# Nanobody mutations at the interface with a DUF1330 protein

The target was a DUF1330 domain-containing protein from Cytophagales.

Target sequence: MPPTQVYYTLLVYIREGQESIYQDYENKVLPLLPKYKGKLELRLKNSITSPNHPDEIHVVSFPTIADFEAYRNDPKRLSLARLFEASVAKAVLIQGIKVDSESSG

Starting nanobody, numbered sequentially: QVQLQESGGGVVGPGGSLRLACAFSGRGARRGVIAWFRQTPGEERDFVAAISSNGGITSYGDFVEGRFTITRDNAKNTVNLQMNFLKPEDTADYYCAALRRVSDNLLERYWGQGTQVTVSS

In silico complex, binder last:
């Protein structure tokens, strides 16, 4: 059986005026993904501002839930949490698996 | 319940070395990441270095560029920051912190009082 990746979708709502701090945070933490076998599958920036929609959407994958938890607890990532807190008003994290659209029919 | 106390700050010439120590106690510190931050007046605290609870993972801020080494001795409840090749730009108050993720939405964060490092020409 092929290994099943786990996927995490993060919906990020950035605080007004805090885009540069948010980008500084992500520039420092996203490069940590490979250390934990993680991969940034997709990163989208909302092209139309709306208070009901996230400003960024990230999809990341890991071989296991344990790899994701290790990434979440990386010492550098934890040490930079104040940048996330200062820049992000709300974040929604959704765990899932990839569905092959051809197989789903 | 978590306590952190920094020591080892002082005045040194450019190119010199200092060794900072952080004595920690309490479950949040023993099971948490210990990190060093630094701050100059009017600025936010900058990440310097961090070490995982078992000491197996270390990380450094970009400006460190190989000059500093963080180590952890859990038997003595201490974390040390060896700072070599110090520059005037390294002048700051240095803070030890304990960081522990308690749940998906809760990060506990505790600070020491700080220790001053001055690198004078």
């Amino acid at each position: 059986m092929p290994p099943t990746q786990v996927y995490y979708t993060l919906l990020v709502y950035i605080r007004e005026g805090q885009e540069s701090i948010y980008q500084d945070y992500e520039n420092k933490v996203l490069p940590l993904l490979p250390k934990y076998k993680g991969k940034l599958e997709l990163r989208l920036k909302n092209s139309i501002t709306s208070p009901n929609h996230p400003d960024e959407i990230h999809v990341v994958s890991f071989p296991t839930i344990a790899d994701f938890e290790a990434y979440r607890n990386d010492p550098k990532r934890l040490s930079l949490a104040r940048l996330f807190e200062a820049s992000v008003a709300k974040a929604v994290l959704i765990q899932g698996i990839k569905v092959d659209s051809e197989s789903s029919g | 319940q978590v306590q952190l106390q920094e020591s080892g700050g002082g005045v040194v010439g450019p190119g010199g070395s200092l060794r900072l120590a952080c004595a920690f106690s309490g479950r949040g510190a023993r099971r948490g990441v210990i990190a060093w931050f630094r701050q100059t007046p009017g600025e936010e605290r900058d990440f310097v270095a961090a070490i995982s609870s078992n000491g197996g993972i270390t990380s450094y801020g970009d400006f460190v560029e190989g000059r500093f080494t963080i180590t952890r001795d859990n038997a003595k409840n201490t974390v040390n920051l060896q700072m070599n090749f110090l520059k005037p730009e390294d002048t700051a108050d240095y803070y030890c912190a304990a960081l522990r993720r308690v749940s998906d939405n809760l990060l506990e964060r505790y600070w020491g009082q700080g220790t001053q490092v001055t690198v004078s020409s």

All structures and binding effects described here are computed predictions, not experimental measurements.

## Packing around target Pro75, Leu78 and Ser79

Trial 1 combined G32S and L99F, and the variant lost to the starting design on predicted affinity. Binder Leu99 in CDR3 had packed against target Leu78 and Ser79, while Gly32 in CDR1 made no lasting contact. The variant could not be placed reliably. An aromatic ring may have crowded the site, but neither mutation was tested alone.

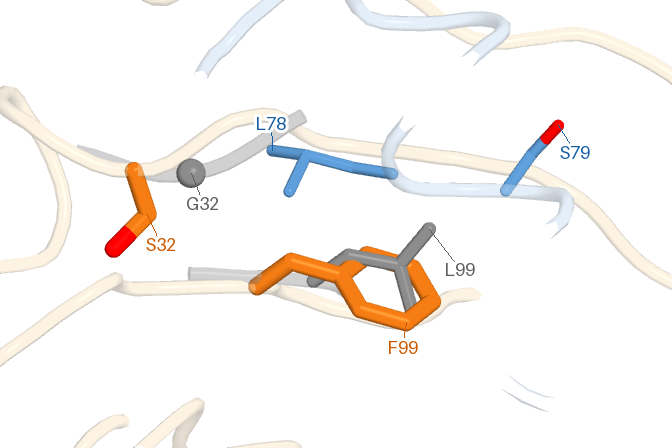
L99F and G32S with target Leu78 and Ser79; in all close-ups, old side chains are gray, new ones orange and target residues blue. In every panel, a dashed line is a polar contact in that particular model; some don't hold up in repeat predictions, and the text doesn't count them.

Following L99I in trial 2, the nanobody was predicted to bind more strongly. Ile99 kept the packing on target Leu78 and Ser79. Binder Arg101 gained hydrogen bonds to target Asn73 and the Arg72 backbone, and binder Leu107 reached Leu78, suggesting that the branched side chain seated CDR3 better. This variant became the current lead.

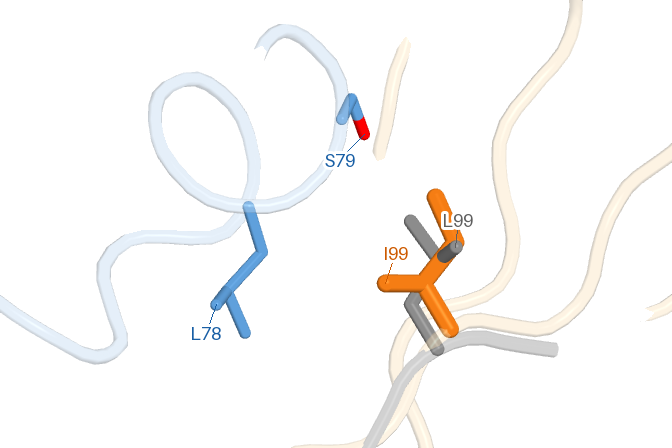
L99I beside target Leu78 and Ser79.

When S52Y was introduced in trial 3, the computed verdict was a large impairment. Ser52 in CDR2 had only grazed target Pro75, and the tyrosine variant had no dependable binding pose. There was probably too little room for a large, rigid ring.

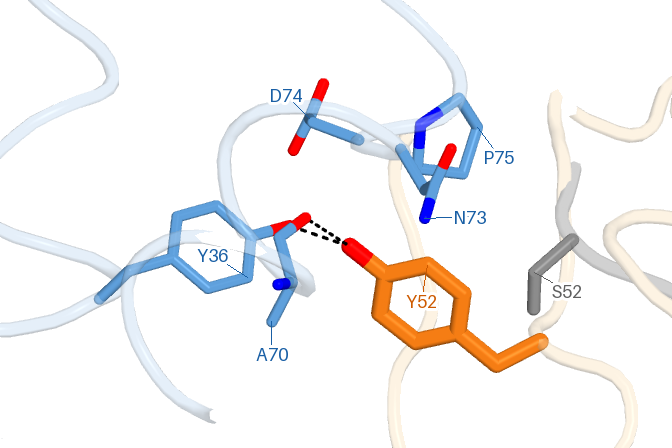
S52Y with target Tyr36, Ala70, Asn73, Asp74 and Pro75.

## Charged contacts of CDR3

In trial 4, the model estimated that I51V, R101L and R109L together greatly diminished binding. Ile51 in CDR2 had scarcely met the target. Binder Arg101 had hydrogen-bonded to target Arg72 and Asn73, and binder Arg109 had formed a salt bridge with target Glu85, although each lay near positive charge. Leucine side chains can make neither kind of bond, which may explain why no reliable pose emerged, but the individual effects were unresolved.

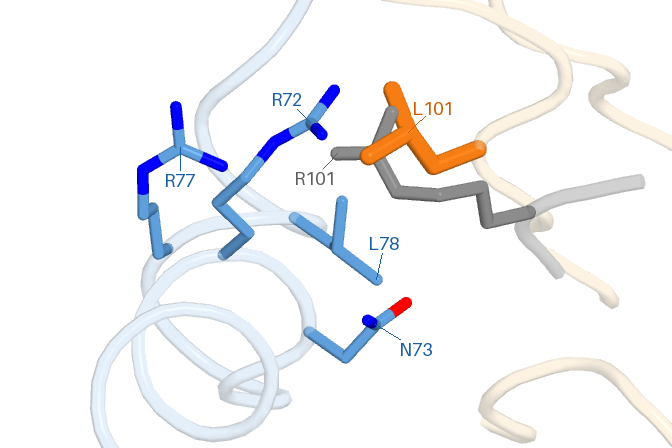
R101L with target Arg72, Asn73, Arg77 and Leu78.

Given S52K, I57V and D104Y in trial 5, the model expected weaker binding. Binder Lys52 and Val57 both packed on target Pro75, and framework Asp62 gained a salt bridge with target Lys76. Tyr104 retained a backbone hydrogen bond to target Arg72 but replaced the aspartate's salt bridge with packing. The decline could not be assigned to any one mutation.

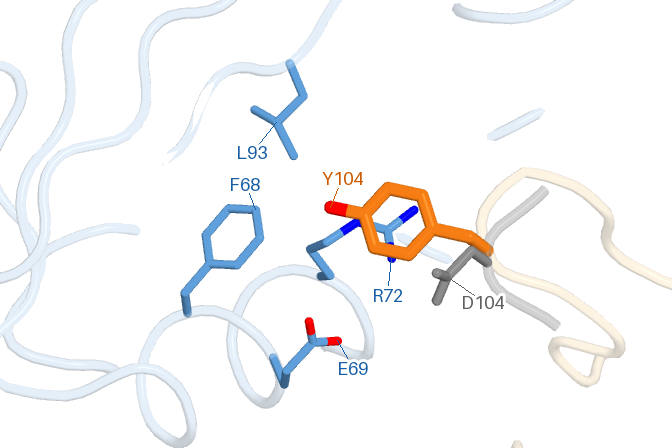
D104Y with target Phe68, Glu69, Arg72 and Leu93.

Against the current lead, the trial 6 variant carrying A50V, D104Q and R109V lost heavily on predicted affinity. No trustworthy pose was obtained. The mutations enlarged CDR2 Ala50, which had rested on target Pro75, and removed the charges that paired with target Arg72 and Glu85. Crowding, lost salt bridges or both could have been responsible.

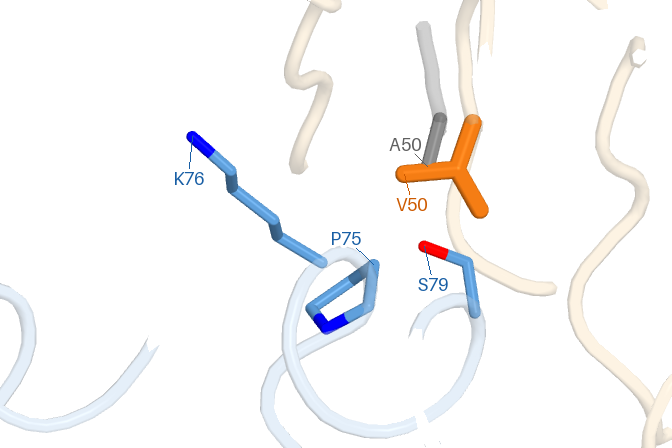
A50V with target Pro75, Lys76 and Ser79.

Following G28T and R109D in trial 7, predicted binding was stronger. Binder Arg109 had paired with target Glu85 but lay against the like-charged Arg82, whereas Asp109 formed a salt bridge with Arg82. Binder Ser59 gained a hydrogen bond to target Asp74, while hydrogen bonds from CDR3 to target Arg72 and Asn73 were lost. Position 28 in CDR1 made no stable contact before or after, so the charge reversal was the likelier cause, although it was not isolated. Both mutations were carried forward.

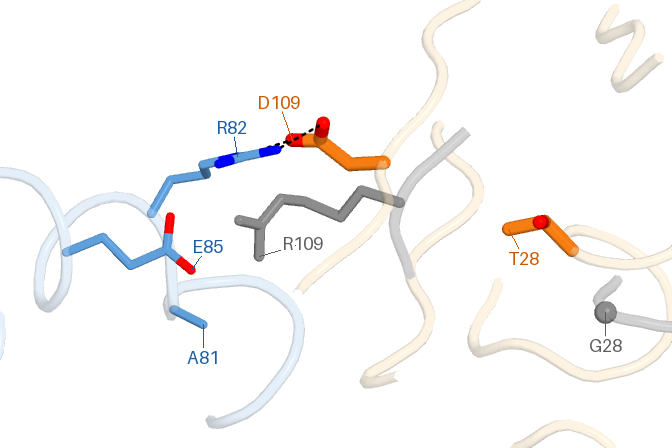
R109D and G28T, with target Ala81, Arg82 and Glu85.

## The CDR3 loop and neighboring positions

With S52N, N105F and L107I introduced in trial 8, the computed verdict was improvement. Binder Asn105 had made no persistent contact, but Phe105 packed against target Leu10, Phe84 and Ala91, a hydrophobic patch suited to an aromatic ring. Ile107 stayed on target Ala81 and Arg82, its backbone hydrogen bond moving from Arg82 to Glu85. Asn52 still only brushed target Pro75, and binder Arg101 gained a salt bridge with target Glu69 and regained its bond to Asn73. The new hydrophobic packing plausibly contributed, though the mutations were not separated. All three entered the current lead.

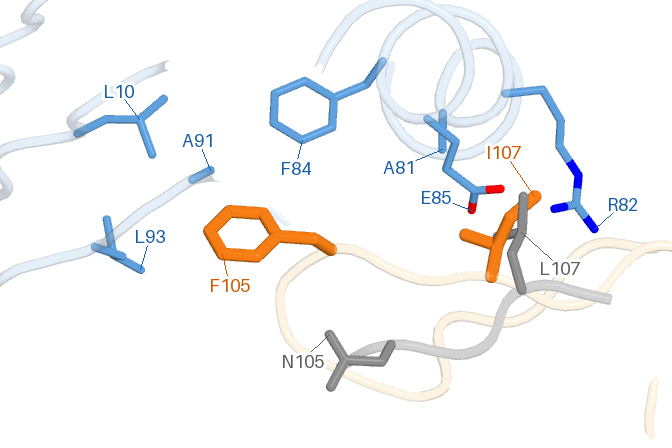
L107I and N105F with target Leu10, Ala81, Arg82, Phe84, Glu85, Ala91 and Leu93.

The model estimated that D104T, in trial 9, left binding essentially unchanged. The salt bridge to target Arg72 gave way to a backbone hydrogen bond, while binder Arg101 traded its Glu69 salt bridge for a bond to the Arg72 backbone. A negative charge at position 104 therefore appeared dispensable in this setting. Asp104 was retained.

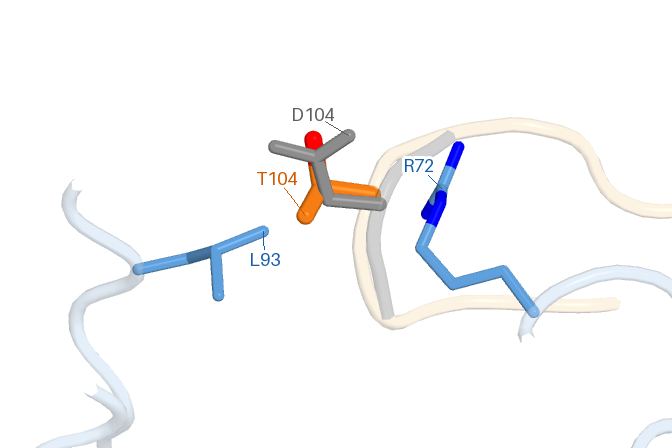
D104T with target Arg72 and Leu93.

Given I99V in trial 10, the model expected roughly unaltered binding. The shorter valine still packed on target Leu78 but no longer on Ser79, suggesting that the latter contact added little. The current lead kept Ile99.

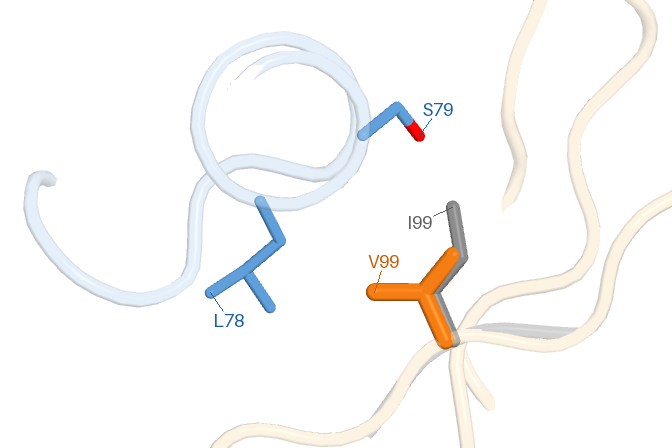
I99V beside target Leu78 and Ser79.

In trial 11, the T58I and I107F variant lost to the current lead on predicted affinity. Position 58 in CDR2 kept its backbone hydrogen bond to target Lys35. Phe107 kept its bond to target Glu85 and its contact with Ala81, but packed on Leu78 and Glu85 in place of Arg82. Binder Arg101 lost its Glu69 salt bridge, and framework Arg45 came near target Arg82. The ring may have unsettled CDR3, but an effect of T58I could not be excluded.

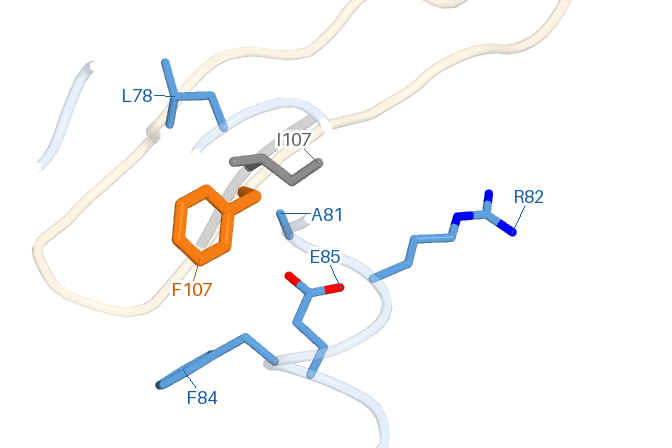
I107F with target Leu78, Ala81, Arg82, Phe84 and Glu85.

Following R31K in trial 12, the nanobody was predicted to bind about as strongly as before. Neither side chain at this CDR1 position engaged the target steadily. Binder Ser59 lost its hydrogen bond to target Asp74 at no evident cost. The mutation was not adopted.

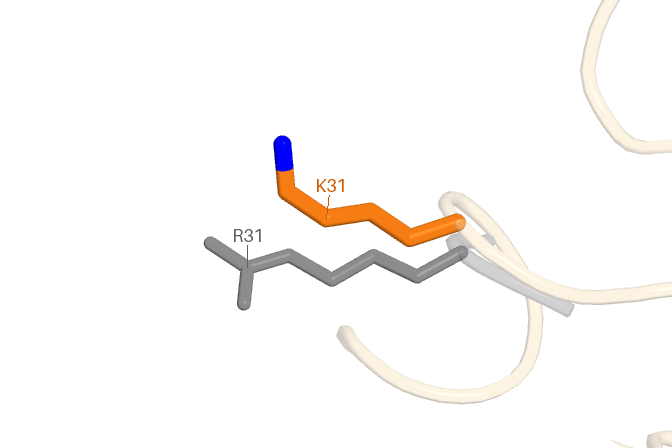
R31K, with no target residue near enough to be drawn.

## CDR2 and the contacts around target Arg72

When S59G was introduced in trial 13, the modelled result was improved binding. Ser59 in CDR2 had hydrogen-bonded to target Lys35 and Asp74 and packed on Lys76, whereas glycine only skimmed Pro75 and Lys76. However, the adjacent framework Tyr60 gained a backbone hydrogen bond to target Lys76. Removing the side chain may have let the backbone settle more favorably against the target. This variant became the current lead.

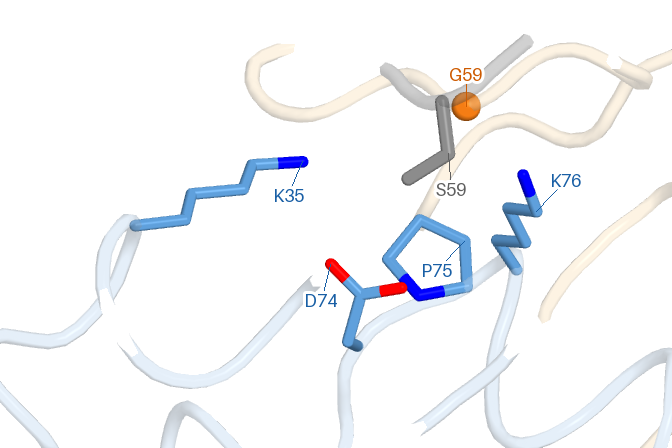
S59G with target Lys35, Asp74, Pro75 and Lys76.

The model estimated that R101Y and F105Y, combined in trial 14, diminished binding. Binder Tyr101 still packed on target Arg72 and Leu78 and hydrogen-bonded to Arg77 and the Arg72 backbone, but the arginine's links to Glu69 and Asn73 were gone. Tyr105 lay only loosely against target Leu10, Phe84 and Ala91, perhaps because its hydroxyl suited that nonpolar patch poorly. Either change could have contributed, and neither was kept.

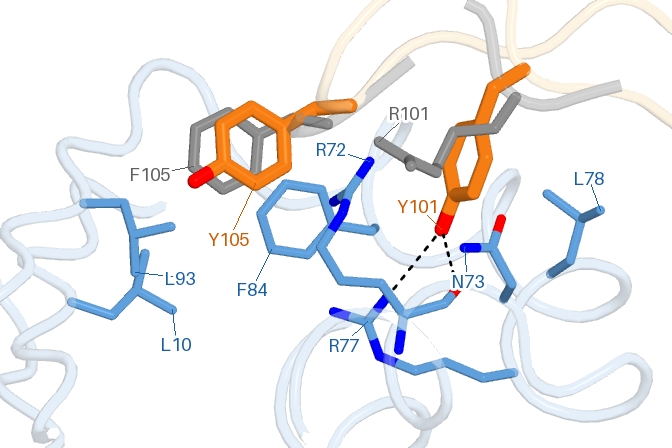
R101Y and F105Y with target Leu10, Arg72, Asn73, Arg77, Leu78, Phe84 and Leu93.

Given I57D in trial 15, the model expected much weaker binding. Asp57 in CDR2 still contacted target Pro75 and formed a salt bridge with Lys35, but the nanobody shifted. Framework Phe37 lost target Ser79, and Phe47 moved from target Lys76 and Leu80 to Leu78. The new ion pairs, including binder Asp46 with target Arg82, apparently did not compensate for placing a charge against proline and disturbing the framework packing.

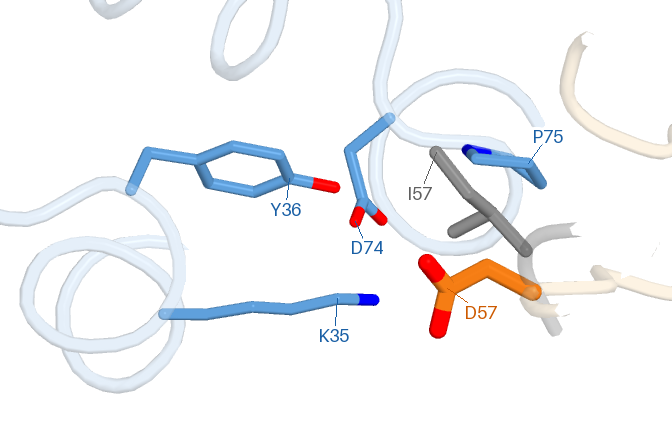
I57D with target Lys35, Tyr36, Asp74 and Pro75.

In trial 16, the R101F variant fell below the current lead in predicted affinity. Binder Phe101 preserved the packing on target Arg72 and Leu78 but could form neither the Glu69 salt bridge nor the Asn73 hydrogen bond. Arginine's polar contacts seemed to outweigh its unfavorable proximity to target Arg72.

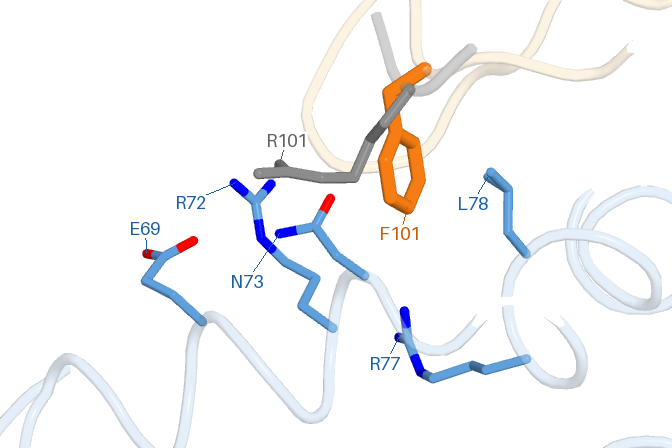
R101F with target Glu69, Arg72, Asn73, Arg77 and Leu78.

## The resulting interface

The best design was the trial 13 variant, carrying G28T, S52N, S59G, L99I, N105F, L107I and R109D. Its interface was modelled with confidence, and its predicted binding was far better than that of the starting nanobody.

Final sequence: QVQLQESGGGVVGPGGSLRLACAFSGRTARRGVIAWFRQTPGEERDFVAAINSNGGITGYGDFVEGRFTITRDNAKNTVNLQMNFLKPEDTADYYCAAIRRVSDFLIEDYWGQGTQVTVSS

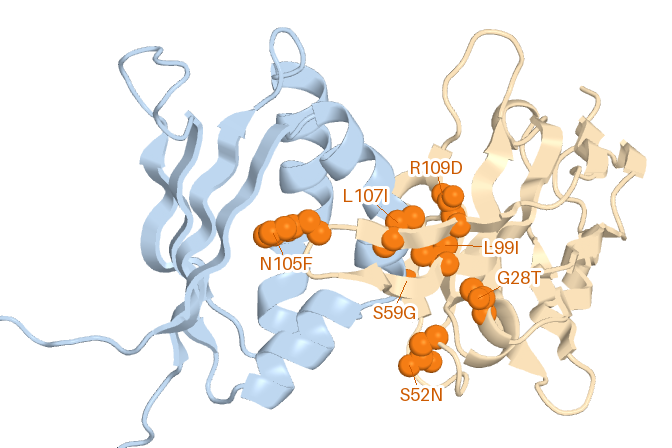
The final complex, with the target in pale blue, the binder in pale orange and side chains that differ from the start as orange spheres.

The predictions favored nonpolar packing along the target helix that begins at Pro75. Binder Val33, Ala50 and Ile57 covered Pro75, framework Phe37 and Phe47 lay over Lys76, Ser79 and Leu80, and isoleucine or valine at position 99 met Leu78. Glycine was preferred to serine at 59, between backbone hydrogen bonds from binder Thr58 and Tyr60 to target Lys35 and Lys76.

In CDR3, the favored combination placed Phe105 on target Leu10, Phe84 and Ala91, an aliphatic residue at 107 on Ala81 and Arg82, Asp109 opposite Arg82, and Arg101 within reach of Glu69 and Asn73. Position 104 accepted aspartate or threonine beside target Arg72.

The predictions argued most directly against tyrosine at binder position 52, aspartate at 57 and phenylalanine at 101. Phenylalanine at 99 or 107 and tyrosine at 101 or 105 were also disfavored, but only in combination with other mutations.